# Notebook: a minibinder against an archaeal leucine-rich repeat domain

The target is a leucine-rich repeat domain-containing protein from Archaea.

Target sequence: MEDLTTLQSLDPRKVPISDLSPLTNLKNLRRLTIEKTKATDISSLTNLKNLEYLDLEDTAVTDFSPLQELTALQRIDLEGTSISVLSPLKGLQDLERITLRETPISKEDEILQGLKQRGVKVRI

Starting binder, the first template: GPYSYEVFDPNKEYEDQIAMLPIEDEGEPKFLLKVKDPNGEEKYYVFRNGFFLLATEEEVERYSEYFARFEAKMNGEEEDDQ

Backbone model:
């Protein structure tokens, strides 16, 4: 019995989609950070039609398709996430800035270049 | 009762609403909400028991620095890197 003398790891498992459900009724929310949380599912955010700033830095999100519903987004921090395709962002007409450091996205990505052509400031 | 349990009303008009889930430290994640009313007064709410309830003085002191860091991040990420 020498596994661990004090291992009482709090291992609250990653919480399901309901972890973000408290945000569902904040229709006028403009800025949200959940950076560095263990969040994996952002589908609860689709009602936040006035959201202008979203910080997902270092989260565990794997499905970014809900972002396409957030049509008021102006700034998105995706640093350190697994995002590998930018198609969810293509139609976000108000987008002004995106941070993509430490992601699999290539600097030569075609959608990324299109965003830059529209005047989006890209940190990669 | 002897305590105020002011509940956030999402249908009120506010000048600004900022939400965060701070970096997890101990216990359960907490959803935090900061609002600015039309008079410029800032109020903080913590999600408890199905509602965003007005934060206590101790909670404001603890959590206001998290909002300050997030707001500084938002403002400080304006770099001219042409």
């Amino acid at each position: 019995m020498e596994d661990l003398t004090t291992l009482q790891s709090l291992d609250p498992r990653k919480v399901p989609i309901s972890d973000l459900s408290p945000l569902t009724n904040l229709k006028n929310l403009r800025r949200l950070t959940i950076e560095k949380t263990k969040a994996t599912d952002i589908s609860s955010l689709t009602n936040l039609k006035n959201l202008e700033y979203l910080d997902l830095e270092d989260t565990a999100v794997t499905d970014f398709s809900p972002l396409q519903e957030l049509t008021a987004l102006q700034r998105i921090d995706l640093e350190g996430t697994s995002i590998s395709v930018l198609s969810p962002l293509k139609g976000l007409q108000d987008l002004e800035r995106i941070t993509l450091r430490e992601t699999p996205i290539s600097k030569e990505d075609e959608i990324l270049q299109g965003l830059k052509q529209r005047g989006v400031k890209v940190r990669i | 009762g002897p305590y105020s349990y002011e509940v956030f009303d999402p249908n009120k008009e506010y000048e600004d609403q900022i939400a965060m889930l701070p970096i997890e430290d101990e216990g359960e994640p907490k959803f935090l909400l900061k609002v600015k009313d039309p008079n410029g007064e800032e109020k903080y709410y913590v999600f408890r028991n199905g509602f965003f309830l007005l934060a206590t003085e101790e909670e404001v002191e603890r959590y206001s620095e998290y909002f300050a860091r997030f707001e500084a991040k938002m403002n400080g990420e304006e770099e001219d890197d042409q």

Every structure, contact and binding effect below is computed by a prediction model; these are reasonable guesses, and nothing here has been measured.

1. The first mutation is L33I, on the binder's second strand. In the template, L33 rests against L26, a loop residue of the target. The L33I variant is predicted to bind about as well as the template: no gain, no loss. I33 still covers L26. Elsewhere, the backbone of binder K12 picks up a hydrogen bond to target N28, and binder E77 no longer sits close to the like-charged D77 of the target. Leucine and isoleucine are equally greasy and the same size, which probably explains the tie. The template keeps L33.

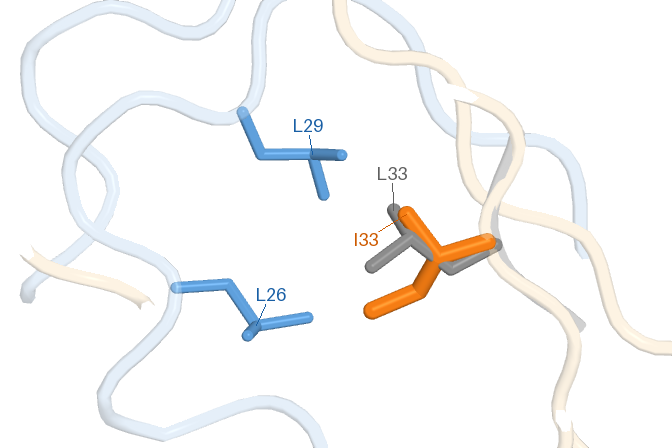
Figure 1. Close-up of L33I with target residues L26 and L29; the old side chain is gray, the new one orange and the target blue. The close-ups each come from a single predicted structure, whose polar contacts are dashed; the text counts only contacts that most of the models share.

2. M20I falls on the binder's first strand, which runs alongside target residues R30 to T33. M20 lies against target T33. With M20I, predicted binding holds steady versus the template. I20 keeps the T33 contact. Nearby, binder D16 adds a salt bridge with target R30, and binder P22 now touches I17 and T37 of the target. These extras bring no predicted gain. One nonpolar side chain seems to serve as well as the other here, and M20 stays.

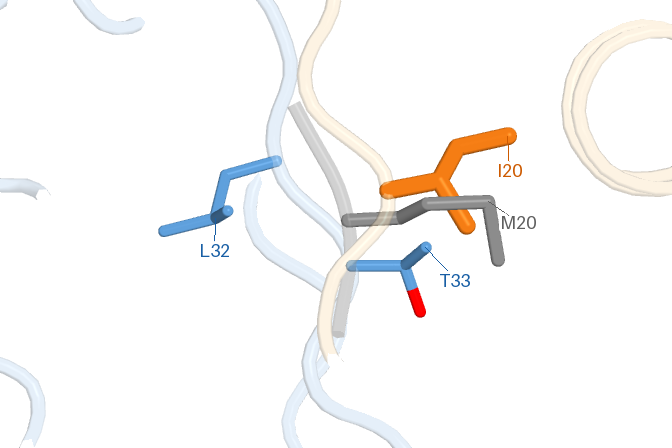
Figure 2. Close-up of M20I with target residues L32 and T33.

3. Three mutations go in together: I18L + L33A + D80E. I18, on strand 1, sits against target R31; L33 covers target L26; D80, on the binder's C-terminal helix, has no lasting contact with the target. The binder bearing all three is predicted to stick to the target worse than the template does. The whole binder shifts in the model. L18 only grazes R31, A33 loses L26, and E80 finds no partner. Q17 and A19 drop their backbone hydrogen bonds with R31, while M20 moves onto L23, L26 and L29. Alanine is probably too small to cover L26, but the trial cannot separate that from the other two changes. None is carried forward.

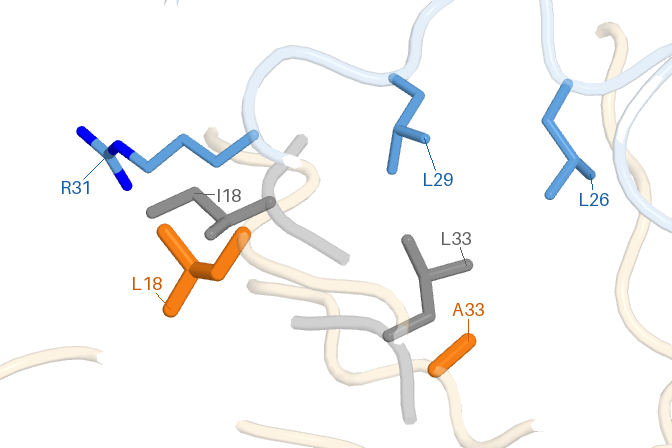
Figure 3. Close-up of I18L and L33A with target residues L26, L29 and R31.

4. The next mutant is Q17Y + L21N + K73H. On strand 1, Q17 touches target N28 and L29 and pairs backbone to backbone with R30 and R31. L21, in the loop just after, pairs likewise with T33 and covers I34 and T37. K73, on the helix, forms salt bridges with four target acids: E35, D55, E57 and D77. Effect of the triple mutation on target engagement, as predicted: reduced relative to the template. Y17 still touches N28 and L29 but loses the backbone pairing; N21 keeps only T37; H73 reaches nothing. Binder P10 gains L26, and F70 loses L32. Losing a positive charge among four acids is a likely cost, though the blame cannot be divided among the three. The template is unchanged.

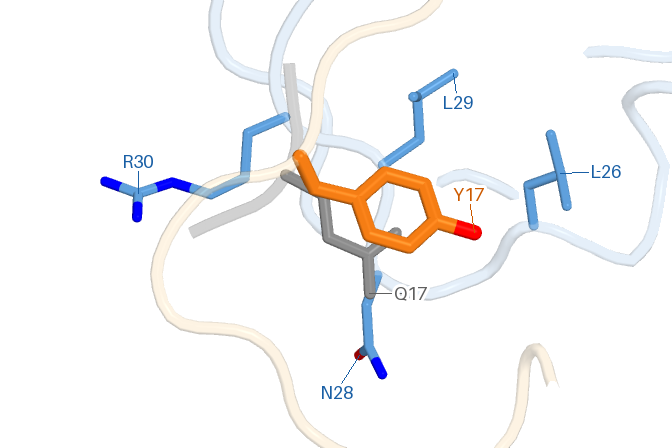
Figure 4. Close-up of Q17Y with target residues L26, N28, L29 and R30.

5. E79S changes a helix residue that makes no lasting contact with the target. The mutation appears to have no effect on predicted binding. S79 makes no lasting contact either, and no other contact changes. A side chain pointing away from the target probably has little say in binding. E79 stays.

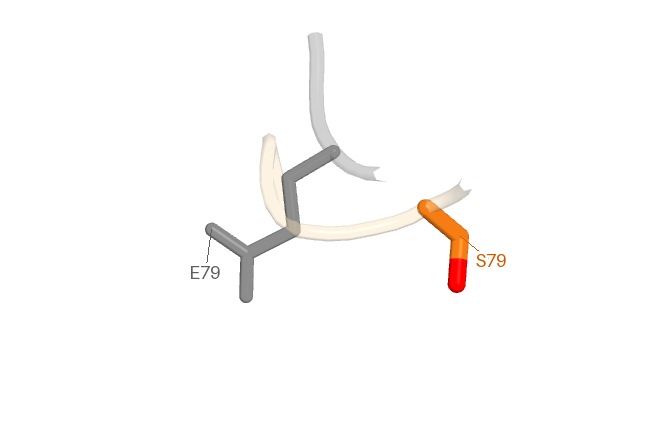
Figure 5. Close-up of E79S, with the old binder laid onto the new pose; no target residue is close enough to be drawn.

6. Q17A returns to strand 1, this time alone. As before, Q17 touches target N28 and L29 and pairs through its backbone with R30 and R31. What Q17A produces, where the target is concerned, is unaltered binding, by prediction. A17 keeps L29 and the full backbone pairing but gives up N28. Binder Y14 takes over there, touching N28 and hydrogen-bonding to its backbone. That replacement may offset the shorter side chain. Q17 remains in the template.

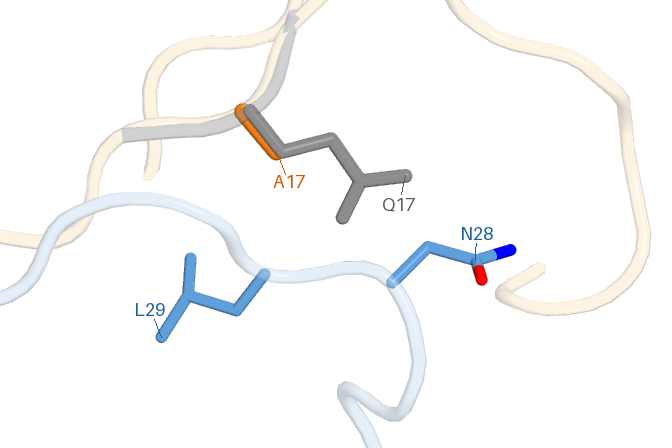
Figure 6. Close-up of Q17A with target residues N28 and L29.

7. F8Y + K12R + A19I spans two loop positions and strand 1. F8 rests against target L26, K12 makes only slight contact with N28, and A19 sits on L29 while its backbone pairs with R31 and T33. The triple variant is predicted to bind the target much worse. Y8 still covers L26, but R12 touches nothing, and I19 merely brushes L29 and R31. The backbone pairing of A19 is gone, along with that of Q17 to R31 and of L21 to T33. M20 also leaves T33. New contacts, including a D16 salt bridge with R30, do not make up for this. Isoleucine is bulkier than alanine and may crowd the strand, but the mutations were not tested apart. All three are dropped.

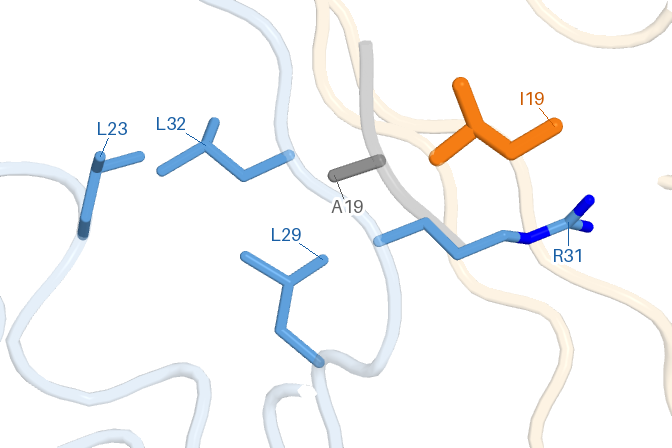
Figure 7. Close-up of A19I with target residues L23, L29, R31 and L32.

8. A19H tests the same strand position by itself. A19 has the contacts just described: L29 under its side chain, R31 and T33 along its backbone. Predicted binding deteriorates sharply versus the template. The binder shifts, and H19 lies on R31 with its backbone pairing lost. I18 now pairs with R30 and touches N28 and L29, contacts that belonged to Q17, while D16 loses its salt bridge with R31. The likely reason is size: histidine is much larger than alanine, and the strand seems to move to accommodate it. A19 stays.

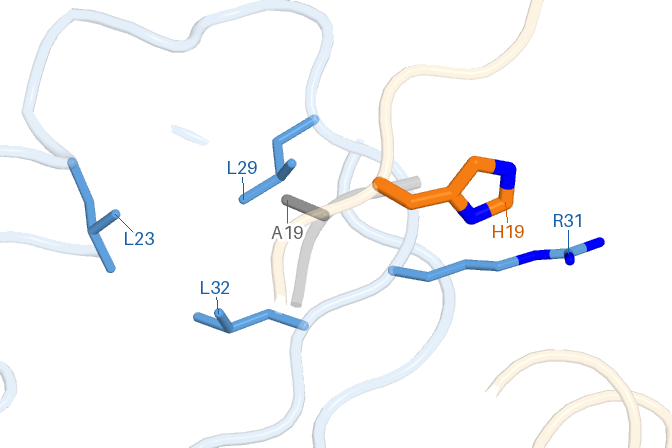
Figure 8. Close-up of A19H with target residues L23, L29, R31 and L32.

9. Q17M is a third look at position 17, where glutamine touches N28 and L29 and pairs with R30 and R31. The binder bearing Q17M is predicted to stick to the target better than the template. M17 makes the same listed contacts as Q17, so the contacts alone do not explain the gain. A plausible reason is that methionine is as long as glutamine but nonpolar, and so suits L29 better. Q17M is carried forward, and the template now has M17.

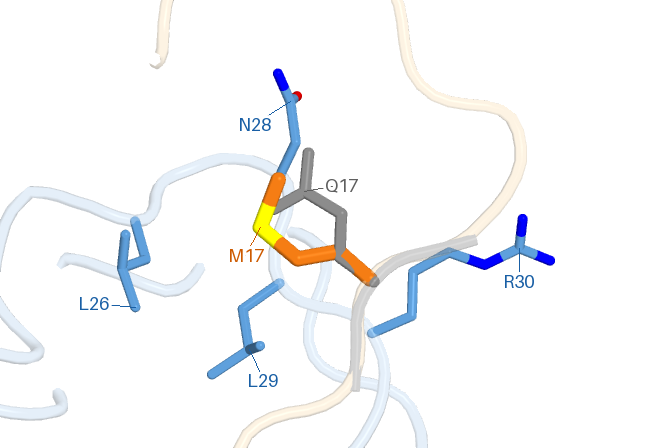
Figure 9. Close-up of Q17M with target residues L26, N28, L29 and R30.

10. D80E, seen earlier in a triple mutant, is now tried alone. In the current template, D80 on the helix forms a salt bridge with target R123. Effect of D80E on target engagement, as predicted: improved relative to the template. E80 bridges R97 and R101 as well as R123, and also lies against R123. Binder E77 gains contact with Y53. Glutamate carries the same charge on a longer side chain, which probably lets it reach more of the arginines. D80E joins Q17M in the template.

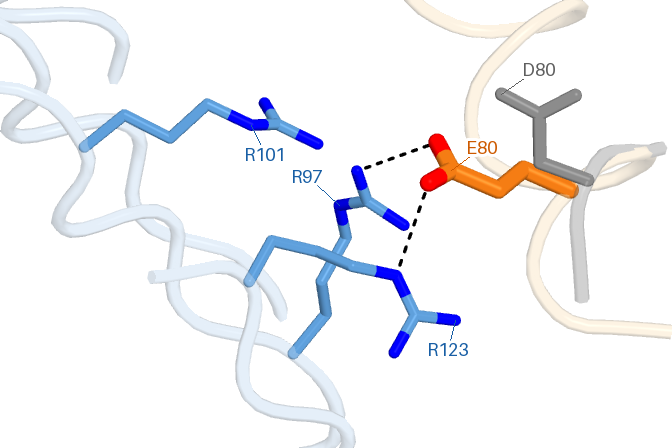
Figure 10. Close-up of D80E with target residues R97, R101 and R123.

11. N11D + E24D + P29E changes three loop residues, none with a lasting target contact in the template. The combination appears to improve predicted binding to the target. D11 forms a salt bridge with target K27, and E29 touches S18 and hydrogen-bonds to it. D24 still reaches nothing, and binder I23 loses its contact with K36. A new negative charge facing a lysine is a sensible source of gain, but the three arrive together and their shares are unknown. All three enter the template.

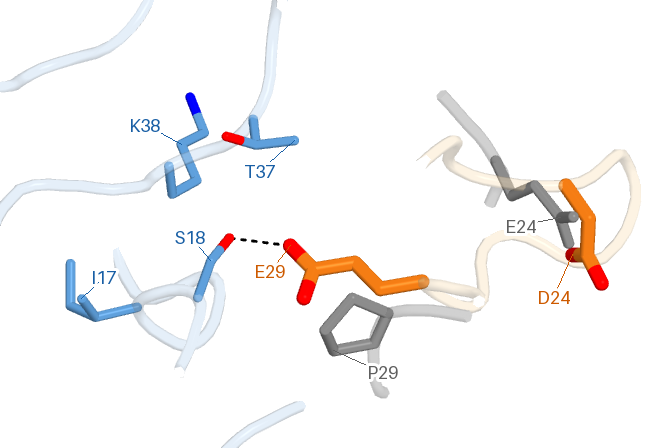
Figure 11. Close-up of P29E and E24D with target residues I17, S18, T37 and K38.

12. F70Y adds one hydroxyl group to a helix residue that sits against target L32, T33 and Y53. What F70Y produces, where the target is concerned, is weaker binding, by prediction. Y70 keeps T33 and Y53 but trades L32 for R31. Binder E77 loses its contact and hydrogen bond with Y53, and the D11 salt bridge with K27 disappears. The added polar group probably suits this largely greasy patch poorly. F70 stays.

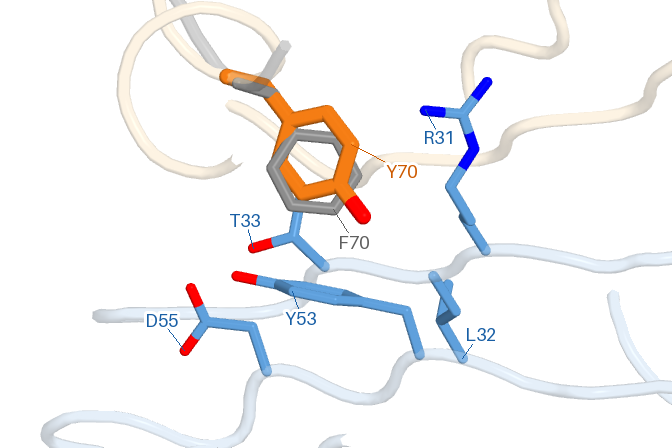
Figure 12. Close-up of F70Y with target residues R31, L32, T33, Y53 and D55.

13. D81E lengthens an acid near the end of the helix. D81 touches target R97 and K121 and forms salt bridges with R97 and R123. The D81E variant is predicted to bind the target worse. E81 holds on to R97 but loses K121 and R123, and neighboring E77 loses its contacts with Y53 and R97, including the R97 salt bridge. The charge is unchanged, so the extra length is the likely problem: the shorter acid seems to fit better here. D81 is retained.

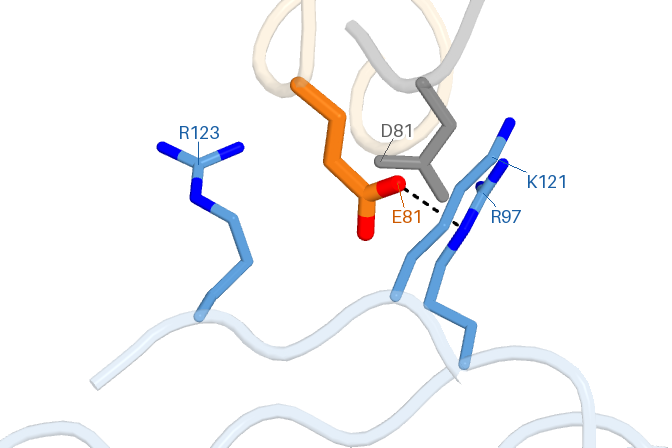
Figure 13. Close-up of D81E, with the old binder laid onto the new pose and target residues R97, K121 and R123.

14. E29N + L33F + D81T touches three separate regions. E29 contacts and hydrogen-bonds to target S18, L33 covers L26, and D81 engages R97, K121 and R123 as before. Predicted binding deteriorates heavily versus the template. N29 leaves S18 for I17, F33 still covers L26, and T81 touches R97 and K121 without any salt bridge. The D11 bridge to K27, the L21 contact with T37 and the E77 hydrogen bond to Y53 also go. Removing a negative charge from a basic patch is a likely part of the loss, but the other two changes may share it. The template is unchanged.

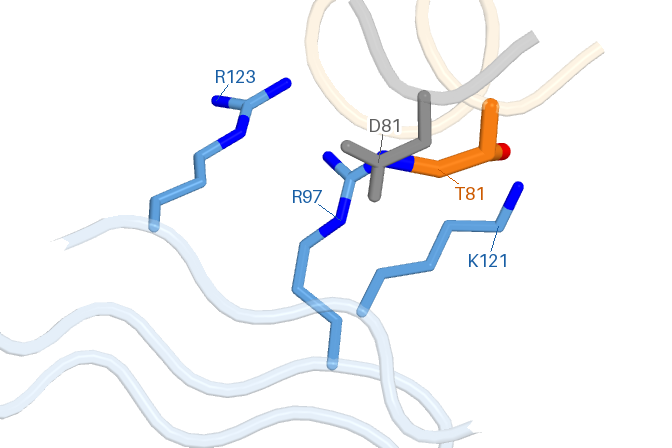
Figure 14. Close-up of D81T with target residues R97, K121 and R123.

15. D11E + D16E + E77S alters three acids. D11 bridges target K27 and D16 bridges R31. E77, on the helix, bridges R75 and R97, hydrogen-bonds to Y53, and has a backbone hydrogen bond to R97, despite sitting near the like-charged D77. The binder bearing all three is predicted to stick to the target far worse than the template. E11 and E16 keep their salt bridges, while S77 keeps nothing. E80 also loses its bridge to R97, D81 its contact with R97, and L33 its contact with L26. The lost charge at 77 is the most visible change, though the trial does not isolate it. None is kept.

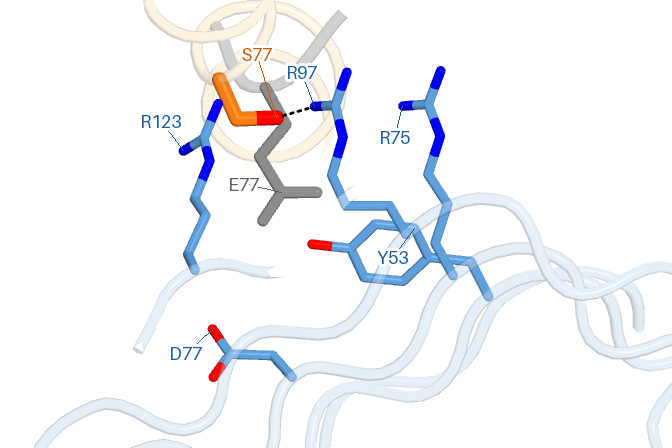
Figure 15. Close-up of E77S with target residues Y53, R75, D77, R97 and R123.

16. F8L + D16E + A19D returns to the loop and strand 1. F8 covers target L26, D16 bridges R31, and A19 sits on L29 and pairs with R31 and T33. Effect of the triple mutation on target engagement, as predicted: greatly reduced relative to the template. The binder shifts again. L8 just grazes L26, E16 switches to R30, and D19 forms a salt bridge with R31 but loses L29 and its backbone pairing. L21 stops pairing with T33, and M20 moves from T33 to L23. A charged side chain probably suits the spot beside L29 badly, but this trial does not separate the three mutations. The template stands.

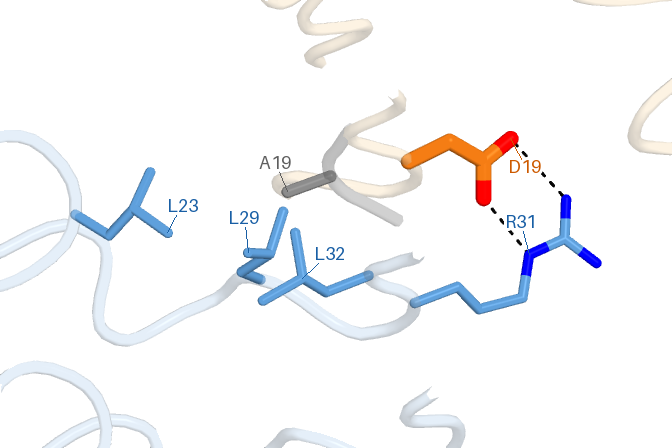
Figure 16. Close-up of A19D with target residues L23, L29, R31 and L32.

The best design is therefore the template carrying Q17M + D80E + N11D + E24D + P29E, predicted to bind far better than the starting binder.

Final sequence: GPYSYEVFDPDKEYEDMIAMLPIDDEGEEKFLLKVKDPNGEEKYYVFRNGFFLLATEEEVERYSEYFARFEAKMNGEEEEDQ

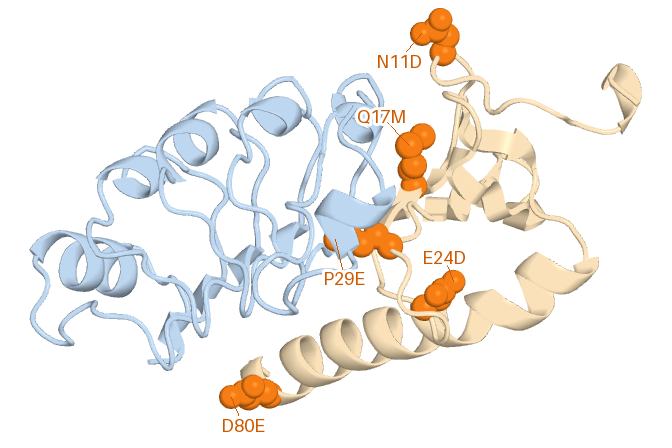
Figure 17. The whole final complex, target pale blue and binder pale orange, with the side chains that differ from the start shown as orange spheres.

## What this target asks of a binder

The predictions favor a binder strand that pairs cleanly with target residues R30 to T33. Position 19 should stay small: histidine alone is very costly there, and the mutants with isoleucine or aspartate also fail badly, though in company. Position 17 favors a long, flexible, nonpolar side chain. Methionine gains, alanine ties with the original glutamine, and tyrosine appears only in a losing combination. At position 20, methionine and isoleucine are equivalent.

Around target L26, greasy cover is favored. Leucine and isoleucine are interchangeable at position 33; alanine and phenylalanine occur only in losing combinations, so their own cost is uncertain. F8 also covers L26, and its replacements were never tested alone. On the helix, F70 should remain free of a hydroxyl.

The basic patch of R97, R101, K121 and R123 calls for acids of the right length: glutamate at 80, aspartate at 81. The gain from D80E was seen with M17 in place; in the earlier triple mutant E80 found no partner. E77 appears valuable beside R75 and R97, and K73 suits the acidic cluster of E35, D55, E57 and D77, but both rest on combined mutations. Acids at 11 and 29 come with a predicted gain, shared with E24D. The things to avoid are bulk at 19, a polar addition at 70, a longer acid at 81 and, more tentatively, the loss of charge at 73, 77 or 81.